# Designing a minibinder against RimM

The target was RimM from a gammaproteobacterium, a protein that helps the small ribosomal subunit mature. The site lay mainly on the strands and loops of its C-terminal region, with a contribution from the N-terminal tail.

Target sequence: MTASRPPRPRPEGLAAQPRVEVSRVSWVEVGRLGRPKGLKGWVHLESWTEPPQALFEYPSWFLRSTMGERREVEVAESRQSPSGLEARLEGVTTREEAEVLVGQIIEVPRSALPEPAPGEHYRVDLIGFRVVNLEGVEFGVIERFEDMPANAVMVVRGEQERWLPVTRQHLKAIDADARCVRVDWPEDF

Starting binder, 87 residues: MNRELRERIRRALKELKPEIEEFARENGLEFSDEDVERYADALSGISTEKLESGLRSFERADPEDPEFRLEFFVIKQTLRRALLRKR

The predicted pose of the binder on its target:
Amino acid sequence: MTASRPPRPRPEGLAAQPRVEVSRVSWVEVGRLGRPKGLKGWVHLESWTEPPQALFEYPSWFLRSTMGERREVEVAESRQSPSGLEARLEGVTTREEAEVLVGQIIEVPRSALPEPAPGEHYRVDLIGFRVVNLEGVEFGVIERFEDMPANAVMVVRGEQERWLPVTRQHLKAIDADARCVRVDWPEDF
Amino acid sequence: MNRELRERIRRALKELKPEIEEFARENGLEFSDEDVERYADALSGISTEKLESGLRSFERADPEDPEFRLEFFVIKQTLRRALLRKR
């Protein structure tokens, strides 16, 4: 009996996220260094913030290499051009130096994220919240989120592990004071 | 990312594609070769143990939203094919 298929809006109470993967030590991935631009150490950037230029509002970036090492860097110069976002890191002045950085992930500590809009929450801040369905049944606590092509999935650890879609249909309320999320999900699932 | 797991999942998705496409059509949706790669990427980034736990949840889910119904169907059928087969 459904007359139309509505767009799939972001669930009430969730802020736009930087990249979905939540760092286990409270790090958030916010972008990636791309290919060099020119000969003087500039690189293209892939930004995962919203809006993309908010990437530059972080006072420091931490680069994570493919080997998992993380180091703090500073942005010496930045710009936005018709071809996208570009930056030059402090101490990087040649194309050869820039090439070493290609593909490294830009991370920031959770504490550096801007305050979400009133009534909104980052998913990283919901880890550990209790999950209770509309009938009052407690399913457990939020352990993590997994991204799937159509939607994210909230993984709840309790007597049994449950995977719930992160959608407006299923996620009904976030109560930060009680550290509780209310869901429309049947007990026997 | 386990490349061997990804190939098992990708193979299962390709084998199941006609069934998935039919289910998608019943829900007013499409399922393409690009979707095969997207699901292979998403599922192979999760450990086998955790995927098996998620399968139980997907087996019982019946969401109203057609895209979620399709997604749960894809994940359920793929994991059954790729992870729970006998040798």

All structures, and all verdicts on whether binding rose, fell or held steady, came from computation rather than measurement.

Initially, the binder's second helix covered target Met148 and Pro149. Its third helix ran along the strands bearing target Arg144, Glu161 and Trp163, while its fourth reached target Met148 to Asn151 and Pro165. Each mutant was built on, and compared with, the best design so far, called the incumbent.

## p.Ser57Tyr, p.Phe58Ile and p.Asp62Glu

This mutant was predicted to bind better and became the incumbent. In the third helix, Ser57 had touched target Trp163 and hydrogen-bonded to its backbone. Tyr57 spread across target Glu161, Arg162, Trp163 and Phe189 and hydrogen-bonded to Trp185. Binder Ile58 kept its predecessor's contact with target Trp163, and loop residue Glu62 newly reached target Phe189. The broad tyrosine ring plausibly helped, although three changes and a shifted pose left the credit uncertain.

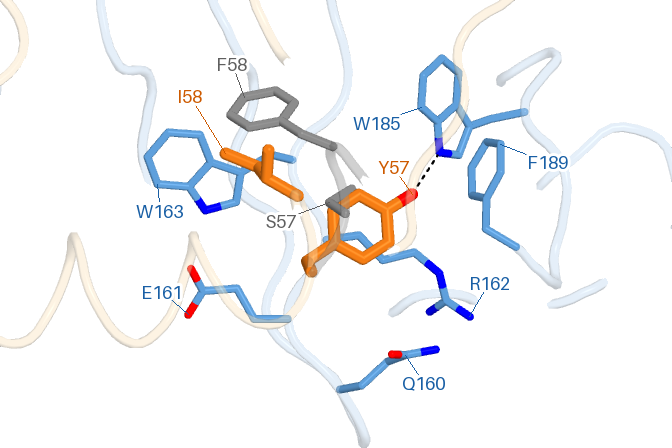
p.Ser57Tyr and p.Phe58Ile near target Trp163 and Trp185, with old side chains gray, new ones orange and target residues blue. Throughout, dashed lines are the polar contacts of just the one model drawn; a bond that most other predictions lack is treated as absent in the text.

## p.Leu43Arg and p.Phe72Glu

The pair ranked far worse, and no reliable complex emerged. Binder Leu43 had rested on target Met148, while Phe72 had grazed target Trp163. Putting charges beside these nonpolar side chains was probably costly, and may also have disturbed the binder's own helix packing.

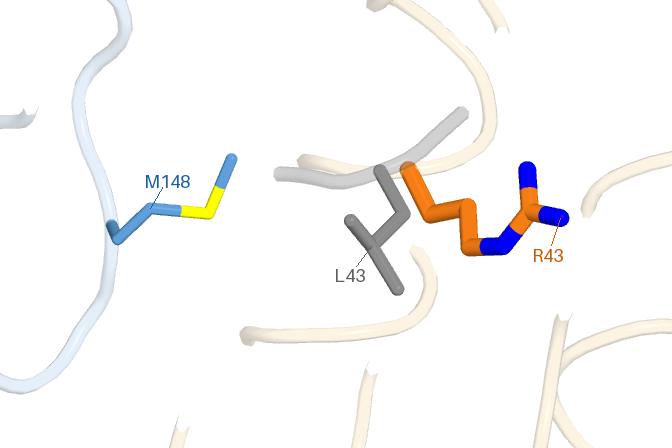
p.Leu43Arg beside target Met148, overlaid on the incumbent's pose.

## p.Tyr57Arg, p.Arg60Leu and p.Phe72Met

Predicted binding was far worse. Binder Arg57 touched only target Phe189, giving up the tyrosine's strand contacts and its hydrogen bond to Trp185. Nearby, binder Leu60 still met target Phe189 but could not reproduce arginine's hydrogen bonds to Gln160 and the Phe189 backbone. Binder Met72 made no lasting contact. The third helix's losses seemed the likeliest cause.

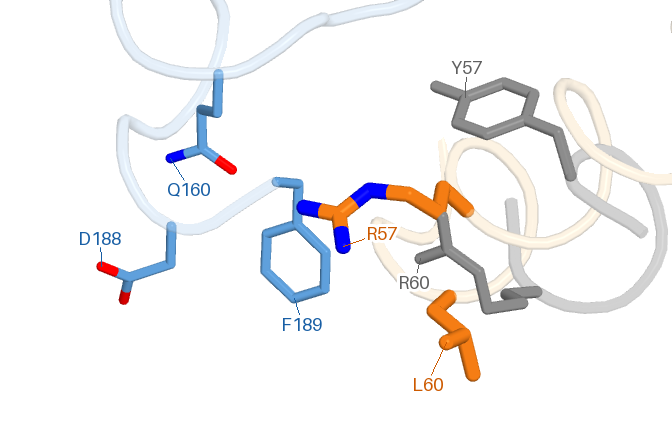
p.Tyr57Arg and p.Arg60Leu near target Gln160 and Phe189, with the old binder overlaid on the new pose.

## p.Tyr39Arg, p.Leu43Trp and p.Arg60Ile

This combination ranked far worse, with no dependable placement on RimM. Binder Tyr39 and Leu43 had covered target Pro149 and Met148, where added charge and bulk may have fitted poorly. At binder position 60, isoleucine also lacked the donors that had hydrogen-bonded to target Gln160 and Phe189.

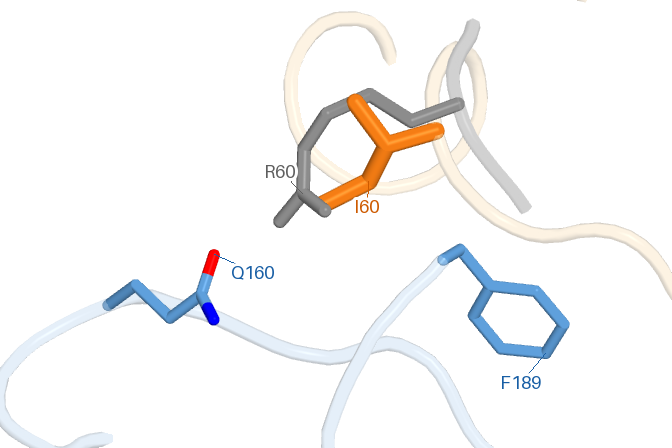
p.Arg60Ile near target Gln160 and Phe189, overlaid on the incumbent's pose.

## p.Arg38Trp and p.Tyr39Lys

These neighboring changes were predicted to bind far worse and left the docking uncertain. Both original second-helix residues had leaned on target Pro149. Aromatic rings often stack well against proline, so losing Tyr39 may have mattered, and a tryptophan one position earlier did not rescue the pair.

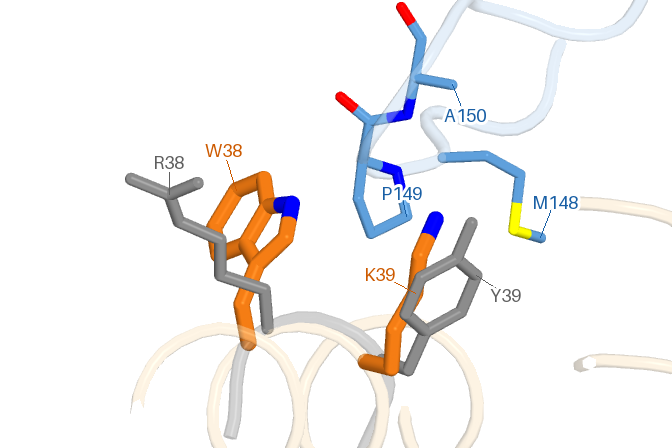
p.Arg38Trp and p.Tyr39Lys around target Pro149, overlaid on the incumbent's pose.

## p.Tyr57His, p.Arg60Tyr and p.Glu62Val

The mutant ranked far worse. Binder His57 stayed on target residues 161 to 163 and formed backbone hydrogen bonds there, but no longer reached Trp185 or Phe189. Binder Tyr60 lost arginine's hydrogen bonds, and both it and Val62 only brushed target Phe189. Holding the strand was apparently not enough once the surrounding contacts loosened.

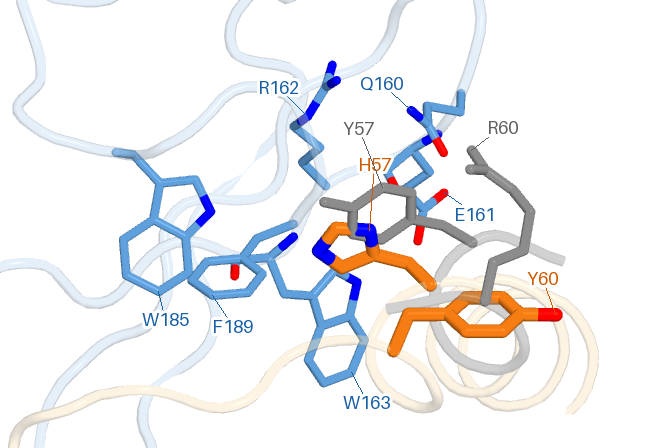
p.Tyr57His and p.Arg60Tyr among target Gln160, Trp163, Trp185 and Phe189.

## p.Ser32Pro and p.Lys50Asp

Predicted binding was better, making this the new incumbent. Lys50, in the binder's third helix, had placed a positive charge beside target Arg144. Asp50 replaced that likely repulsion with a salt bridge, an appealing explanation for the gain. Binder loop position 32 made no steady contact either way, though proline could have acted indirectly. Elsewhere, binder Leu29 gained contact with target Arg5, while Tyr57 and Arg60 loosened their hold on target Phe189.

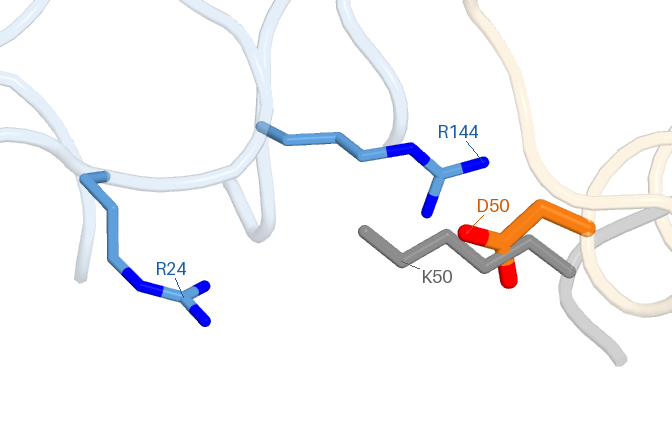
p.Lys50Asp with target Arg144 and Arg24.

## p.Asp65Pro, p.Glu67Gln and p.Glu71Val

Together these ranked worse. Binder Asp65 had formed a salt bridge with target Arg8, and Glu67 with both Arg5 and Arg8. Pro65 touched target His170 instead, while Gln67 disengaged. Binder Val71 retained target Met148 but lost the contact and backbone hydrogen bond with Ala150. Removing these acids probably cost the binder its grip on the basic tail and the loop.

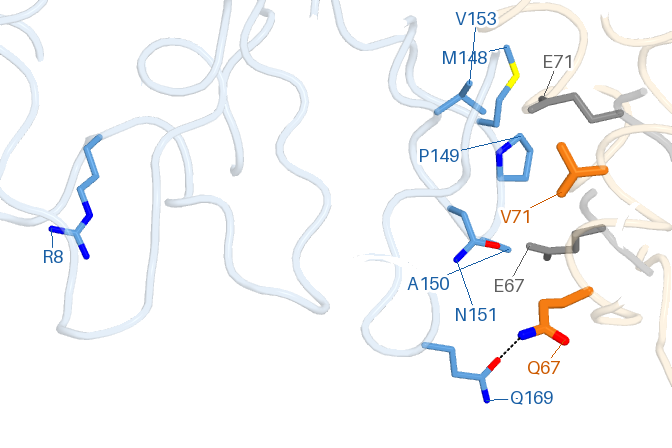
p.Glu71Val and p.Glu67Gln near target Arg8, Met148 and Ala150.

## p.Gly54Leu, p.Phe68Leu and p.Phe72Met

The ranking was essentially unchanged, so the incumbent stayed. Binder Leu54 settled against target Trp163, which glycine had scarcely reached, and Met72 moved onto target Phe189. Binder Leu68 kept target Pro165 and gained Trp185, but lost Arg8, Asn151, Thr167 and His170. The pose shifted, bringing binder Asp50 near the like-charged target Glu161. Gains and losses may have cancelled.

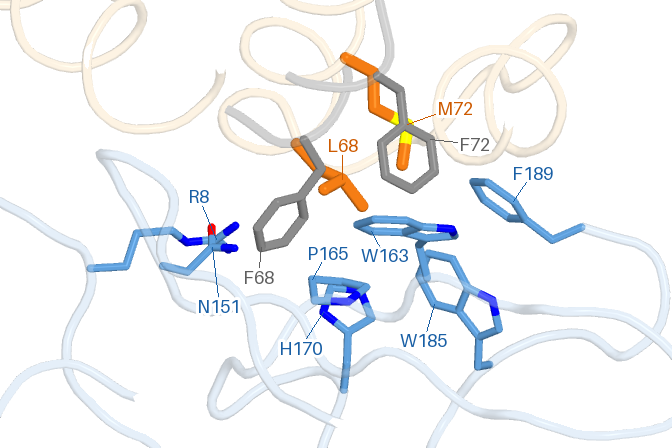
p.Phe68Leu and p.Phe72Met near target Pro165, Trp185 and Phe189.

## p.Glu62Leu, p.Pro63Arg and p.Glu71Asp

This set was predicted to bind far worse, without a trustworthy pose. Binder Glu62 had touched target Phe189, and Pro63 had skimmed target Trp185 and Phe189, so replacing them may have reshaped the binder's loop. In the fourth helix, Asp71 preserved the charge but was perhaps too short to cover target Met148 and hydrogen-bond to the Ala150 backbone.

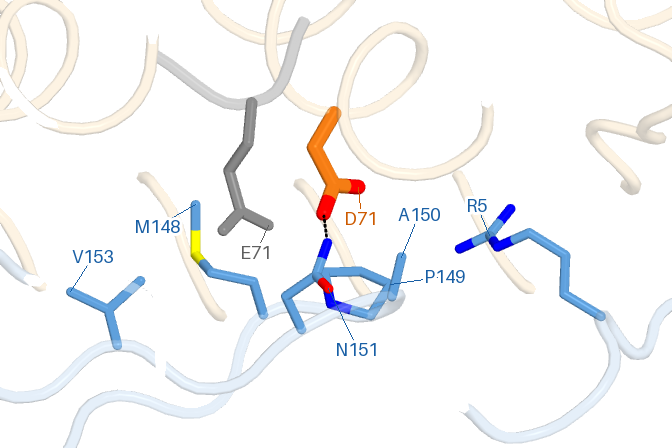
p.Glu71Asp beside target Met148, Ala150 and Asn151.

## p.Leu29Ala, p.Ile58Arg and p.Pro63Ala

The result ranked far worse and could not be docked convincingly. Arginine replaced binder Ile58, a nonpolar partner of target Trp163, possibly burying a charge. The alanines also removed the binder side chain that had touched target Arg5 and the proline that had constrained the loop near target Trp185.

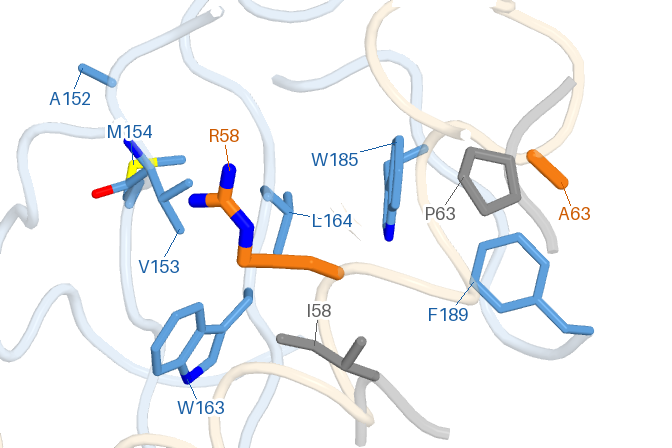
p.Ile58Arg and p.Pro63Ala near target Trp163 and Trp185, overlaid on the incumbent's pose.

## p.Asp50Tyr and p.Glu67Asn

This mutant was predicted to bind worse. Binder Tyr50 still lay against target Arg144, and Asn67 against target Arg8, but the salt bridges to those arginines and to Arg5 disappeared. Renewed contacts with target Phe189 did not make up the difference, suggesting that charge pairing mattered beyond simple touch.

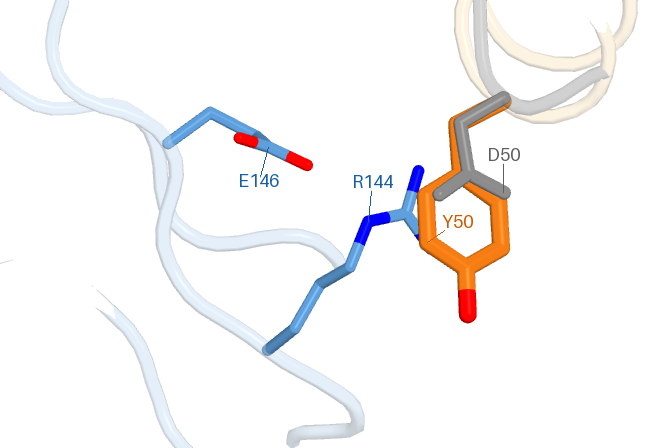
p.Asp50Tyr near target Arg144 and Glu146, with the old binder overlaid on the new pose.

## p.Arg60Leu and p.Phe72Val

The two changes ranked far worse and produced no credible pose. Leucine could not supply binder Arg60's hydrogen bond to target Gln160. Binder Phe72 had only grazed target Trp163, but a small, branched valine might have weakened the fourth helix or its packing.

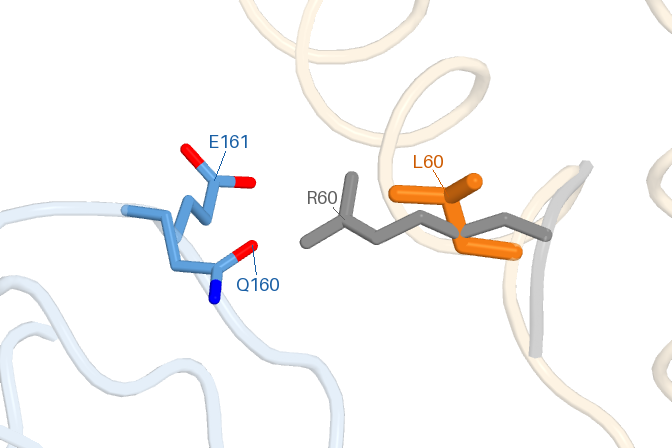
p.Arg60Leu near target Gln160 and Glu161, overlaid on the incumbent's pose.

## p.Pro32Asp and p.Phe68Ile

The pair was predicted to bind better and took over as incumbent. Binder position 32 remained without a steady partner. In the fourth helix, Ile68 kept target Asn151 and Pro165 while giving up phenylalanine's contacts with Arg8, Thr167 and His170. A compact side chain may have fitted more comfortably, but the contacts alone did not explain the gain.

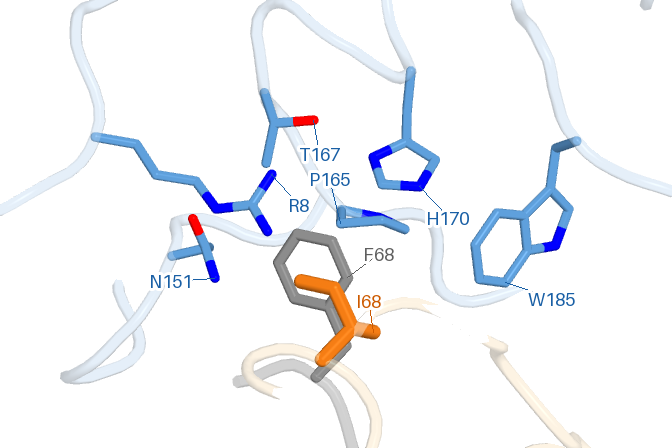
p.Phe68Ile near target Asn151, Pro165, Thr167 and His170.

## p.Asp32Ser, p.Gly54Val and p.Tyr57Gln

Binding was predicted to be far worse, and the complex was poorly defined. Binder position 32, which had no target partner, returned to serine. Gln57 lacked the ring that had covered target residues 161 to 163 and reached Trp185. Binder Val54 may have strained the helix, although bulk alone was a weak explanation because a mutant with leucine there had held its rank.

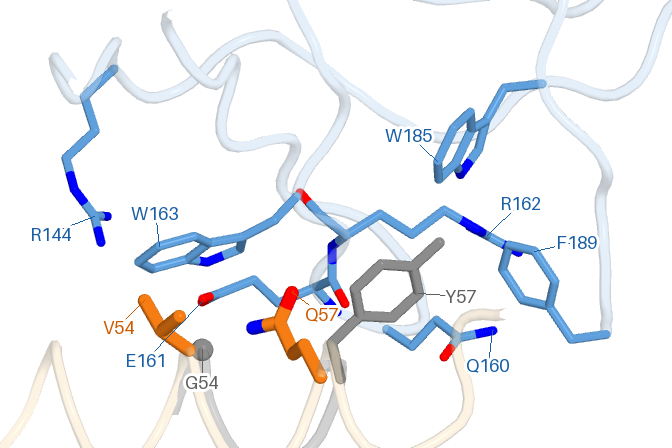
p.Tyr57Gln and p.Gly54Val near target Glu161, Trp163 and Trp185, overlaid on the incumbent's pose.

## p.Ile46Phe, p.Ser53Gln and p.Tyr57Asp

This trio ranked far worse, in a shifted pose. Binder Phe46 extended its loop's contact from target Glu146 to Met148 and Trp163, but Gln53 lost serine's hydrogen bond to target Glu161. Binder Asp57 held only target Trp163 and its backbone, and Ile58 slipped off that tryptophan. The added loop packing seemingly could not offset the third helix's losses.

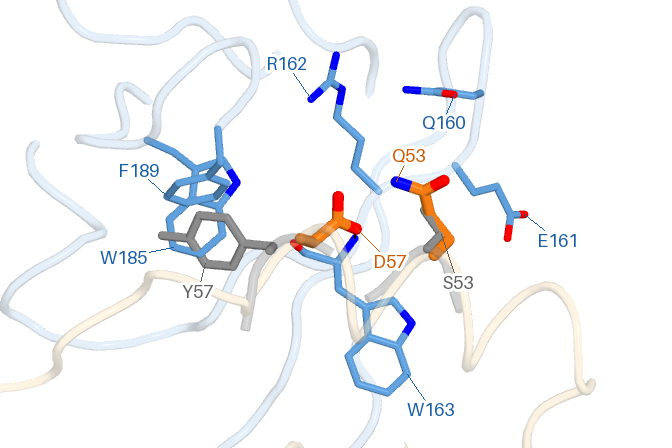
p.Tyr57Asp and p.Ser53Gln near target Glu161 and Trp163, with the old binder overlaid on the new pose.

## p.Ala61Pro and p.Phe72Met

The mutant was predicted to bind far worse, with no reliable docking. In this incumbent, binder Ala61 touched target Phe189 and Phe72 lay against target Trp185. Proline may have distorted the turn out of the third helix. Methionine had appeared in an evenly ranked mutant, though before this Phe72 contact formed, so either change could have contributed.

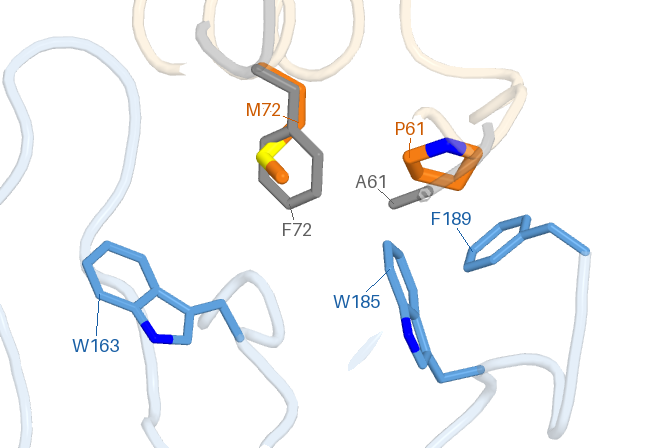
p.Ala61Pro and p.Phe72Met near target Trp185 and Phe189, overlaid on the incumbent's pose.

## p.Ile46Asn and p.Pro63Asp

These loop changes ranked far worse and left the binder's position unresolved. Binder Ile46 had packed against target Glu146, and Pro63 against target Trp185. Polar replacements probably sacrificed nonpolar packing, along with proline's rigidity.

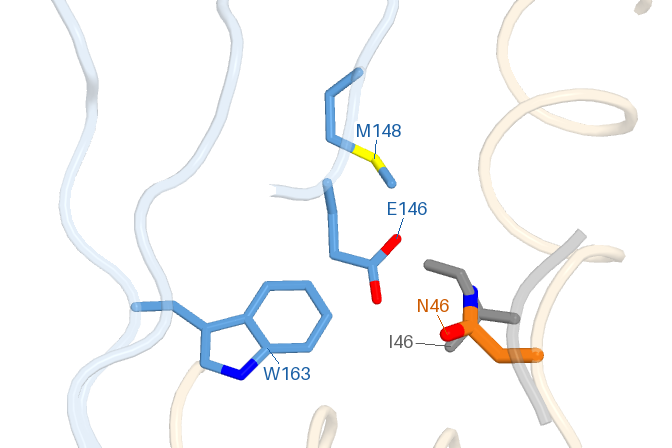
p.Ile46Asn near target Glu146, Met148 and Trp163, overlaid on the incumbent's pose.

## The final design and what RimM wants

The best design came from the p.Pro32Asp and p.Phe68Ile mutant. It ranked far better than the start and had a confidently predicted interface, carrying p.Ser32Asp, p.Lys50Asp, p.Ser57Tyr, p.Phe58Ile, p.Asp62Glu and p.Phe68Ile.

Final sequence: MNRELRERIRRALKELKPEIEEFARENGLEFDDEDVERYADALSGISTEDLESGLRYIERAEPEDPEIRLEFFVIKQTLRRALLRKR

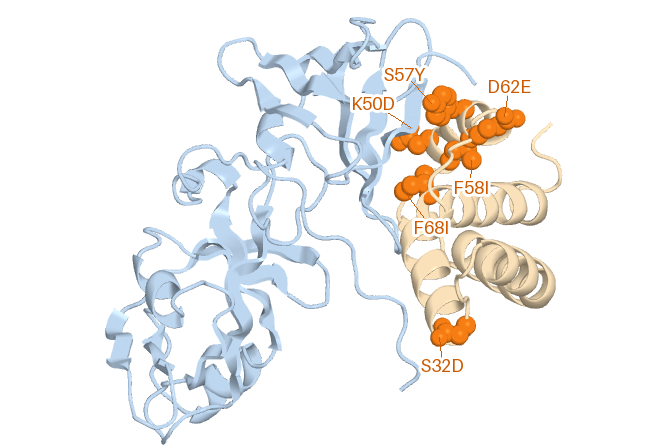
The final complex, with the target pale blue, the binder pale orange and side chains differing from the start as orange spheres.

Every mutant combined changes, so preferences at single positions remained inferences. The predictions favored tyrosine at binder position 57, spanning target residues 161 to 163 and hydrogen-bonding to Trp185, flanked by Ser53 and Arg60 as hydrogen-bond partners for target Glu161 and Gln160.

They also favored nonpolar packing around this center: binder Ile58 on target Trp163, Tyr39 and Leu43 on Pro149 and Met148, Ile68 on Pro165, and Pro63 and Phe72 on Trp185. Acids suited binder position 50, opposite target Arg144, and positions 65 and 67, opposite the tail's arginines. Binder Glu71 had the reach to hydrogen-bond to the backbone of target Ala150 and Asn151.

The predictions argued against adding charge at the nonpolar contacts, neutralizing those acids, replacing binder Tyr57 or Arg60, or disturbing the binder's loop at Ala61 and Pro63.